Researcher: This site asks a binder to cover an exposed tryptophan and its greasy neighbours while also accommodating charged side chains nearby. The target is the starvation-inducible DNA-binding protein from Actinomycetes, and the binder is a 67-residue helical minibinder.

Target sequence: MAQKTASKKAPISSPLGDQDREITGKILQGTLLDLIDLHLMAKQAHWNVVGNFFRDVHLQLDELVAKARGFADDVAERAAAIGISPDGRAATVAEGSGLPKFDPDWRSDHEVIEAVVQALAELLRRLRARIDETDKTDLVSQDLLIGISREMEKAHWMWQAQLAAA

Starting binder: SEELYRKAERFVRELAAFADKEMVRAFIEVLEDMLRKADSPELKAWTRAMIKASEKVLKELEERENQ

Structure prediction before any mutation:
């Protein structure tokens, strides 16, 4: 009995050629994993932060969670729209995210601010490379990554400003 | 405090070494949003110092452009 169920494509058609679609899909998948990791890290920090800025950092972490989750949805939906199945399972995130590890346990506000600054810096570096790569494969995905980068740069400025205070 | 302002000015001048006036304006907008949302007196004081320092640096950038 022959089985012909494996497919790299969704049932919808895409205007991208197969190579451009696969390259763009890998870029979107990597971005998705980074963004899921970011919001998990921010929520973990949200539960464990202690210190003089506790109230403000706590609220700011929830804002970061919401932003990262929203962008993760946008990226996953773009992947699906070009026929690439997004994979956001916990094991895939743990293996594939490029963001720094975030240690468990209670964290001071300073430690949290420092960790967020480092995670955003790495996210932005990776986004910049992906913006360059998508210039040749899919300008619509590039535009999405540019928008995410613009908003995350603002978040990065805010978190760096608070680190300078600590 | 004066110490807080000195720290804020040092940070902003380091940022401005790589920024034009439009980037400094964008940074002020971020800081104004932070001040609006800040709950602790410490964050409010720091954010006010950062805004004051950023406005000073922006004015200097604008004056340099007019020369």
């Amino acid at each position: 009995m022959a089985q012909k169920t494996a497919s790299k494509k969704a049932p919808i058609s895409s205007p991208l050629g197969d190579q451009d679609r696969e390259i763009t899909g890998k870029i979107l998948q990597g971005t998705l994993l980074d963004l899921i990791d970011l919001h998990l890290m921010a929520k973990q920090a949200h539960w464990n932060v202690v210190g003089n800025f506790f109230r403000d950092v706590h609220l700011q972490l929830d804002e970061l969670v919401a932003k990262a989750r929203g962008f993760a949805d946008d990226v996953a939906e773009r992947a699906a729209a070009i026929g690439i199945s997004p994979d956001g399972r916990a094991a895939t995130v743990a293996e594939g995210s490029g963001l720094p590890k975030f240690d468990p346990d209670w964290r001071s506000d300073h430690e949290v601010i420092e960790a967020v600054v480092q995670a955003l810096a790495e996210l932005l570096r990776r986004l910049r490379a992906r913006i360059d790569e998508t210039d040749k494969t899919d300008l619509v995905s590039q535009d999405l990554l540019i928008g995410i980068s613009r908003e995350m740069e603002k978040a990065h400025w805010m978190w760096q400003a608070q680190l300078a205070a600590a | 405090s004066e110490e807080l302002y000195r720290k804020a000015e040092r940070f902003v001048r380091e940022l401005a070494a790589f920024a034009d006036k439009e980037m400094v304006r964008a940074f002020i907008e971020v800081l104004e949003d932070m001040l609006r949302k800040a709950d602790s007196p410490e964050l409010k004081a720091w954010t006010r110092a950062m805004i004051k320092a950023s406005e000073k640096v922006l004015k200097e950038l604008e004056e340099r452009e007019n020369q």

Modeller: All structures and binding effects here are computed, not measured. At the start, binder helix 2 lies across target Trp157 and Met158, helices 1 and 3 reach target Ala161 and Ala164, and the loop after helix 2 meets target Arg55 and Asp56. Each variant is built on the current lead, initially the starting binder, and compared with it.

Researcher: What does p.Val30Phe, in helix 2, do to the binder's affinity?

Modeller: It lowers predicted affinity. Binder Val30 nestles against target Lys154, Trp157 and Met158, whereas the variant cannot be placed reliably. The ring is probably too large for that space.

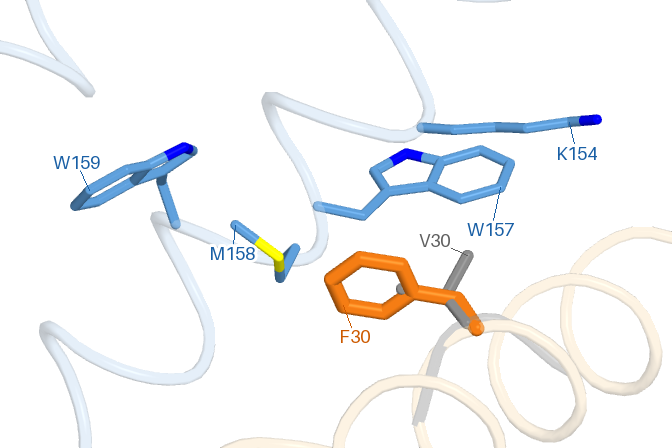
The p.Val30Phe variant is overlaid on the earlier pose near target Lys154, Trp157, Met158 and Trp159, with the old side chain gray, the new one orange and target residues blue. These views use one predicted model apiece and draw its polar contacts as dashes; the discussion ignores those that don't recur across predictions.

Researcher: Does p.Lys37Arg, at the end of helix 2, outperform the current lead?

Modeller: No, it is predicted to underperform. Binder Lys37 forms a salt bridge with target Glu63. Arginine keeps the charge but yields no dependable complex, suggesting that side-chain shape also matters.

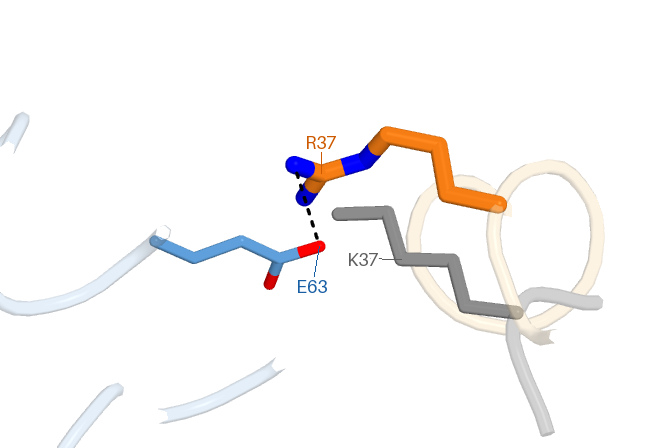
The p.Lys37Arg mutation is shown with target Glu63.

Researcher: Does p.Asp39Gln, in the loop, weaken or strengthen binding?

Modeller: It strengthens predicted binding and becomes the current lead. Binder Asp39 has a salt bridge to target Arg55. Glutamine gives that up but still touches Arg55, keeps the backbone hydrogen bond to target Asp56, and now also rests against Asp56 and Leu59. The longer, neutral side chain may simply fit better, or avoid repulsion from Asp56.

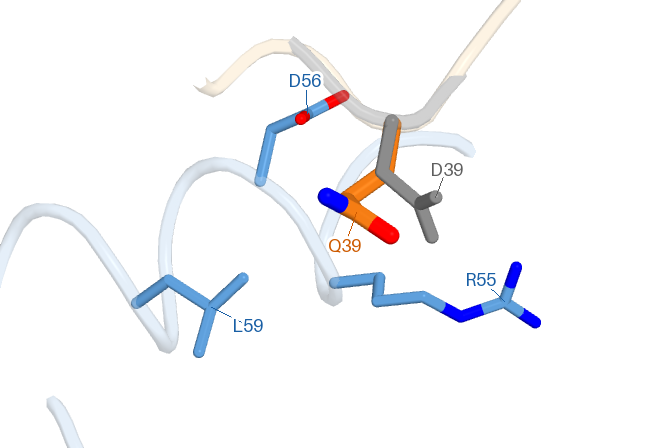
The p.Asp39Gln mutation is shown with target Arg55, Asp56 and Leu59.

Researcher: Is binding enhanced by p.Ser40Asn, next along the loop?

Modeller: No, predicted binding is essentially unaltered, so the current lead stands. Both residues touch target Phe53 and make a backbone hydrogen bond to target Asp56. Asparagine exchanges serine's side-chain bond to Asp56 for one to the backbone of target Asn52, while binder Gln39 leaves target Leu59. It looks like an even trade.

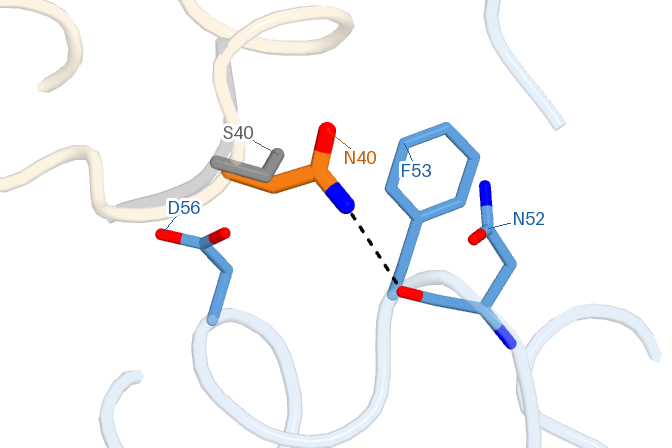
The p.Ser40Asn mutation is shown with target Asn52, Phe53 and Asp56.

Researcher: I need a binder at least as good as the current lead. Does the loop variant combining p.Ala38Ser and p.Gln39Glu clear that bar?

Modeller: No, it is predicted to fall far short. Binder Ala38 grazes target Asp56, and Gln39 lies against it, but the variant has no trustworthy placement. Restoring negative charge beside Asp56 could be responsible, although the effects of the two mutations cannot be separated.

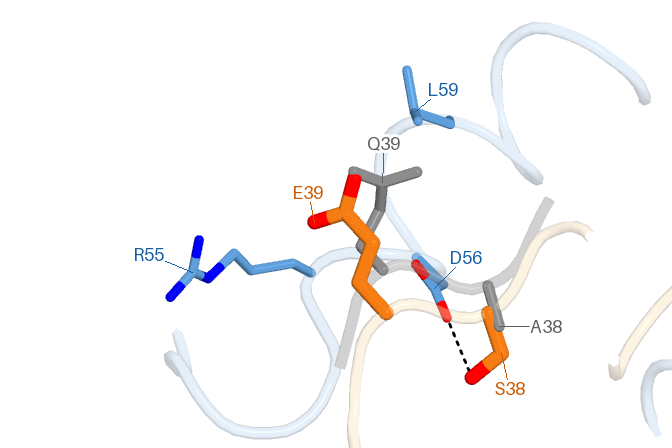
The p.Ala38Ser and p.Gln39Glu mutations are shown with target Arg55, Asp56 and Leu59.

Researcher: What does p.Met23Tyr, early in helix 2, do to affinity?

Modeller: It lowers predicted affinity sharply. Binder Met23 leans on target Trp157, and with tyrosine the binding arrangement becomes uncertain. Its polar hydroxyl may be poorly accommodated in these nonpolar surroundings.

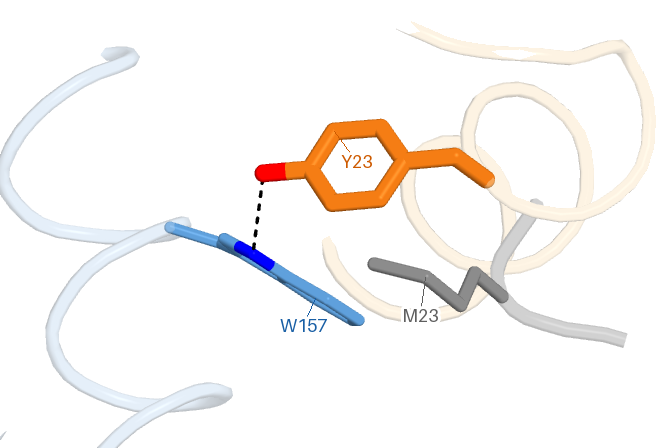
The p.Met23Tyr mutation is shown with target Trp157.

Researcher: Does p.Lys7Glu, in helix 1, outperform the current lead?

Modeller: No, it underperforms by a wide predicted margin, with no reliable complex. Binder Lys7 hydrogen-bonds to the backbone of target Ala165 in the starting design, but only brushes Ala164 and Ala165 in the current lead. Such light contact does not explain the loss; the charge reversal might disturb the binder itself.

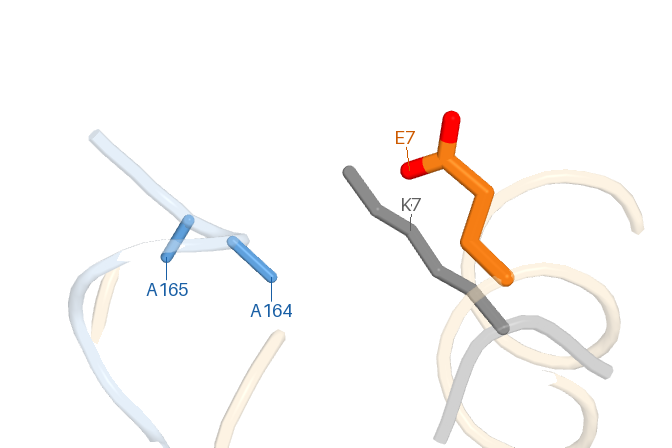
The p.Lys7Glu mutation is shown with target Ala164 and Ala165.

Researcher: Does p.Met23Phe weaken or strengthen binding?

Modeller: Neither; predicted binding is steady, and methionine stays. Phenylalanine preserves the contact with target Trp157. Since a ring is tolerated here, the hydroxyl is the likely reason tyrosine fares so poorly.

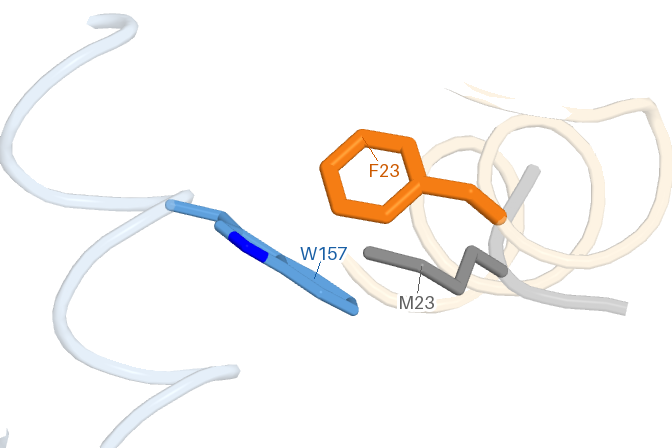
The p.Met23Phe mutation is shown with target Trp157.

Researcher: Is binding enhanced by p.Phe27Trp, in helix 2?

Modeller: No, it is diminished in the prediction. Either ring meets target Trp157, but with tryptophan, binder Met23 loses its own contact with that residue. The larger ring may crowd its neighbour one helical turn away.

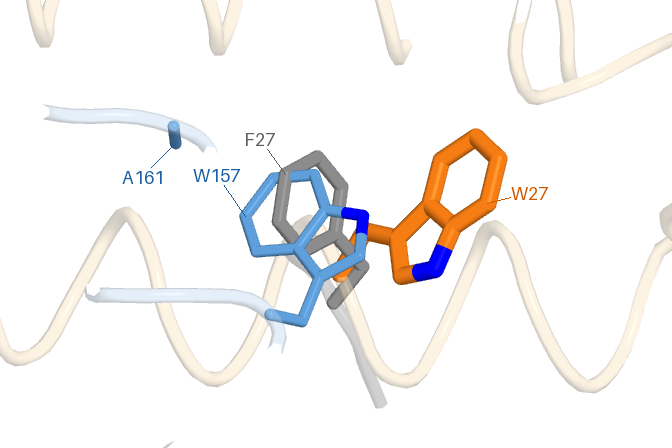
The p.Phe27Trp mutation is shown with target Trp157 and Ala161.

Researcher: Is the loop variant p.Ala38Leu at least as good as the current lead?

Modeller: Yes, it is predicted to match it, though it is not carried forward. Leucine presses against target Asp56, which alanine hardly reaches, and binder Leu43 gains contact with target Phe53. However, binder Gln39 no longer rests against target Asp56 and Leu59, so gains and losses plausibly cancel.

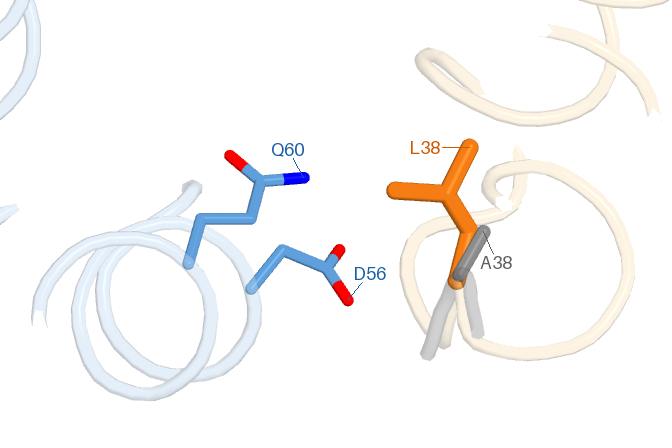
The p.Ala38Leu mutation is shown with target Asp56 and Gln60.

Researcher: What does p.Ala38Lys do to affinity?

Modeller: It greatly lowers predicted affinity. Alanine's proximity to target Asp56 might suggest room for a salt bridge, yet lysine gives no credible bound structure. Because leucine is tolerated, charge is a likelier cause than bulk, perhaps through repulsion from target Arg55.

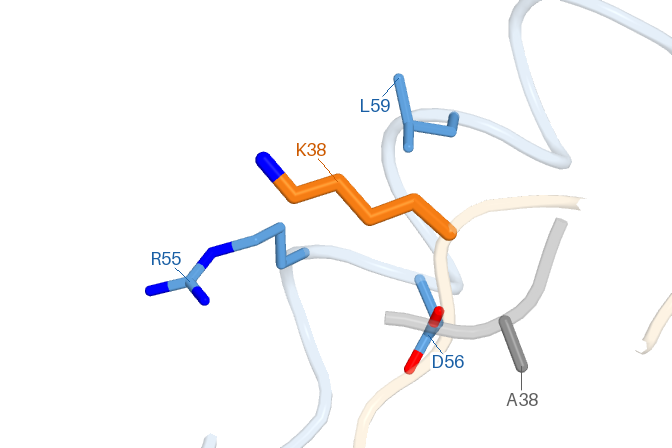
The p.Ala38Lys variant is overlaid on the earlier pose near target Arg55, Asp56 and Leu59.

Researcher: Does p.Ala16Met in helix 1, together with p.Ser40Asn in the loop, outperform the current lead?

Modeller: Yes, it is predicted to outperform, and both mutations are carried forward. Binder Ala16 has no consistent target contact, whereas Met16 reaches target Trp157. Binder Asn40 again bonds to the backbone of target Asn52. Binder Glu42 also gains a hydrogen bond to Asn52, and binder Met34 and Met50 close in on target Ala161, though binder Gln39 leaves target Leu59. Since p.Ser40Asn alone changes little, Met16 probably drives the gain, possibly in cooperation with Asn40.

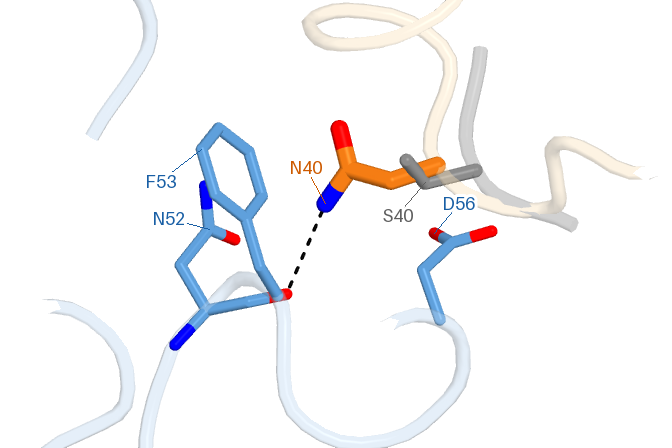
The p.Ser40Asn mutation is shown with target Asn52, Phe53 and Asp56.

Researcher: Does p.Leu31Gln, in helix 2, weaken or strengthen binding?

Modeller: It weakens predicted binding severely. Binder Leu31 only skims target Ala161, and glutamine is similarly faint against target Trp157, Met158 and Ala161. Binder Lys37 gains contact with target Glu63, but binder Met34 and Met50 both lose Ala161. Leucine probably supports the hydrophobic core that positions them.

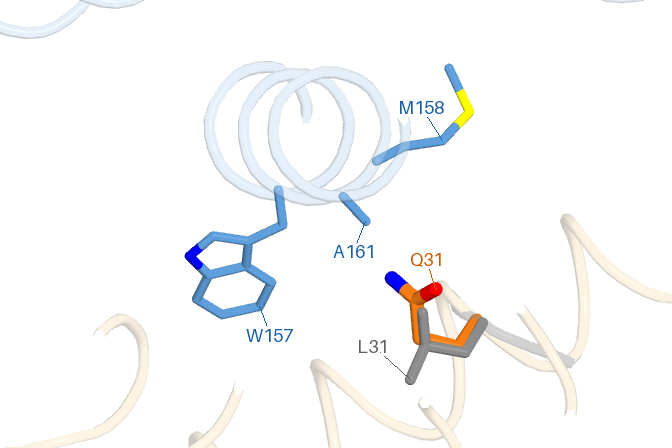
The p.Leu31Gln mutation is shown with target Trp157, Met158 and Ala161.

Researcher: Is binding enhanced by p.Met50Leu, in helix 3?

Modeller: Yes, predicted binding is enhanced, making this the current lead. Leucine actually touches target Ala161 less than methionine does, but binder Lys37 settles against target Glu63 and binder Leu43 against target Gln162. The benefit may be indirect, with a shorter, less flexible side chain helping the helices sit better.

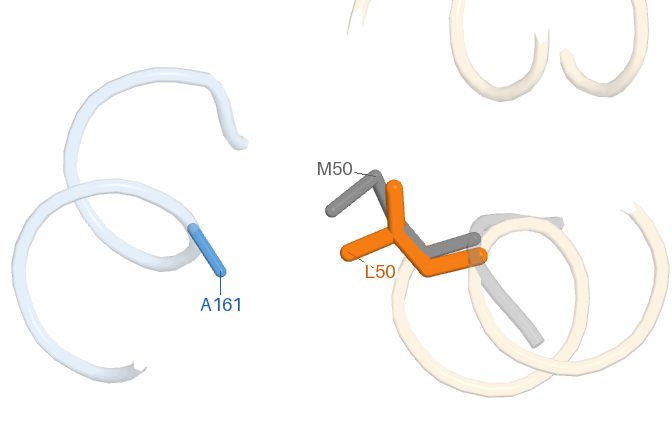
The p.Met50Leu mutation is shown with target Ala161.

Researcher: Does p.Arg64Lys, late in helix 3, meet the bar set by the current lead?

Modeller: Yes, it matches it in predicted binding, and arginine stays. Neither side chain makes lasting contact with the target, which fits the lack of effect.

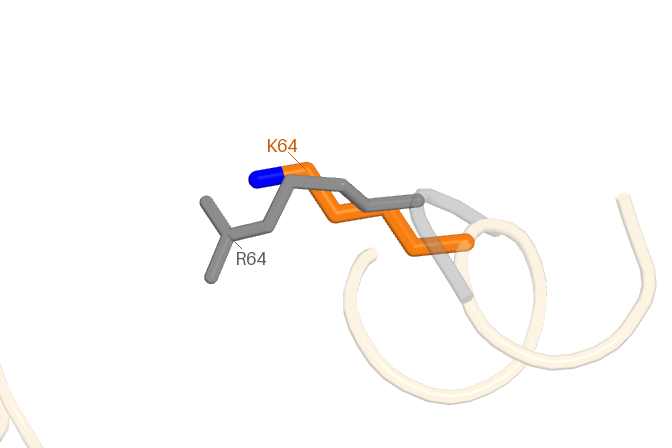
The p.Arg64Lys mutation is shown with no target residue close enough to draw.

Researcher: What does p.Leu31Phe do to affinity?

Modeller: It lowers predicted affinity. Like leucine, phenylalanine scarcely reaches target Ala161. Binder Val30 gains contact with target Trp157 while binder Met16 loses it, suggesting that the ring shifts its neighbours. Alongside the glutamine result, this implies that both shape and hydrophobicity matter here.

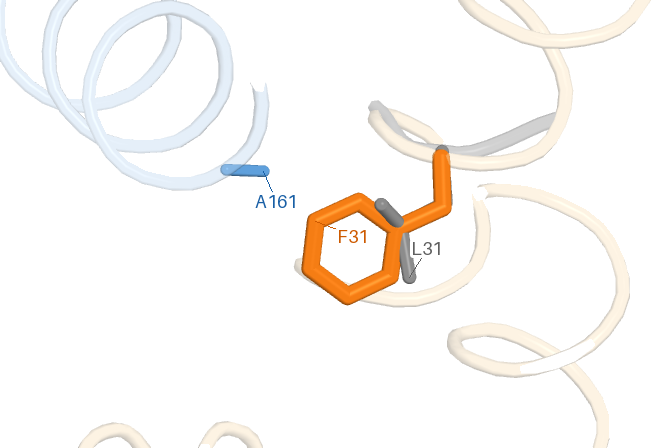
The p.Leu31Phe mutation is shown with target Ala161.

Researcher: Does the loop variant p.Asn40His outperform the current lead?

Modeller: No, they are predicted to perform alike, so asparagine stays. Histidine keeps the contact with target Phe53 and the backbone bond to target Asp56. The hydrogen bonds from binder positions 40 and 42 to target Asn52 disappear, so they apparently contribute little.

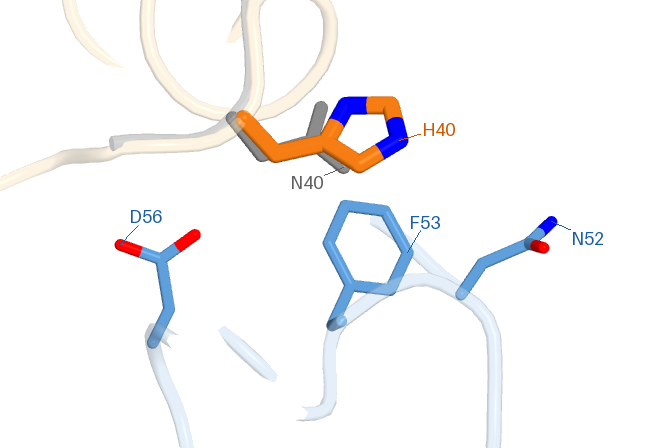
The p.Asn40His mutation is shown with target Asn52, Phe53 and Asp56.

Researcher: Which design ranks highest overall?

Modeller: The one carrying p.Ala16Met, p.Asp39Gln, p.Ser40Asn and p.Met50Leu. It is predicted to bind far better than the start, and its interface is modelled with confidence.

Final binder: SEELYRKAERFVRELMAFADKEMVRAFIEVLEDMLRKAQNPELKAWTRALIKASEKVLKELEERENQ

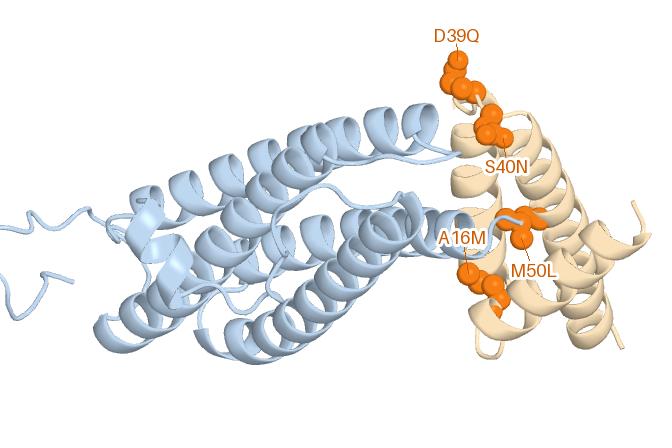
The whole final complex is shown with the target pale blue, the binder pale orange and side chains that differ from the start as orange spheres.

Researcher: What does this target want from a binder?

Modeller: The predictions favor a closely fitted nonpolar surface. Binder Leu15, Met16, Met23, Ala26 and Phe27 surround target Trp157, while binder Val30 and Met34 cover target Met158. Binder Phe11 and Trp46 supply aromatic contacts around target Ala161 and Ala164, although no variant tests them. Behind this surface, leucine is preferred at binder positions 31 and 50.

At the polar edge, they favor binder Lys37 paired with target Glu63, a neutral Gln39, and loop backbone hydrogen bonds to target Asp56. Binder position 40 accepts serine, asparagine or histidine, and position 38 alanine or leucine.

On the binder, the predictions argue against extra bulk at 27, 30 and 31, glutamine at 31, tyrosine at 23, arginine at 37, lysine at 38, and negative charge at 7 and probably 39.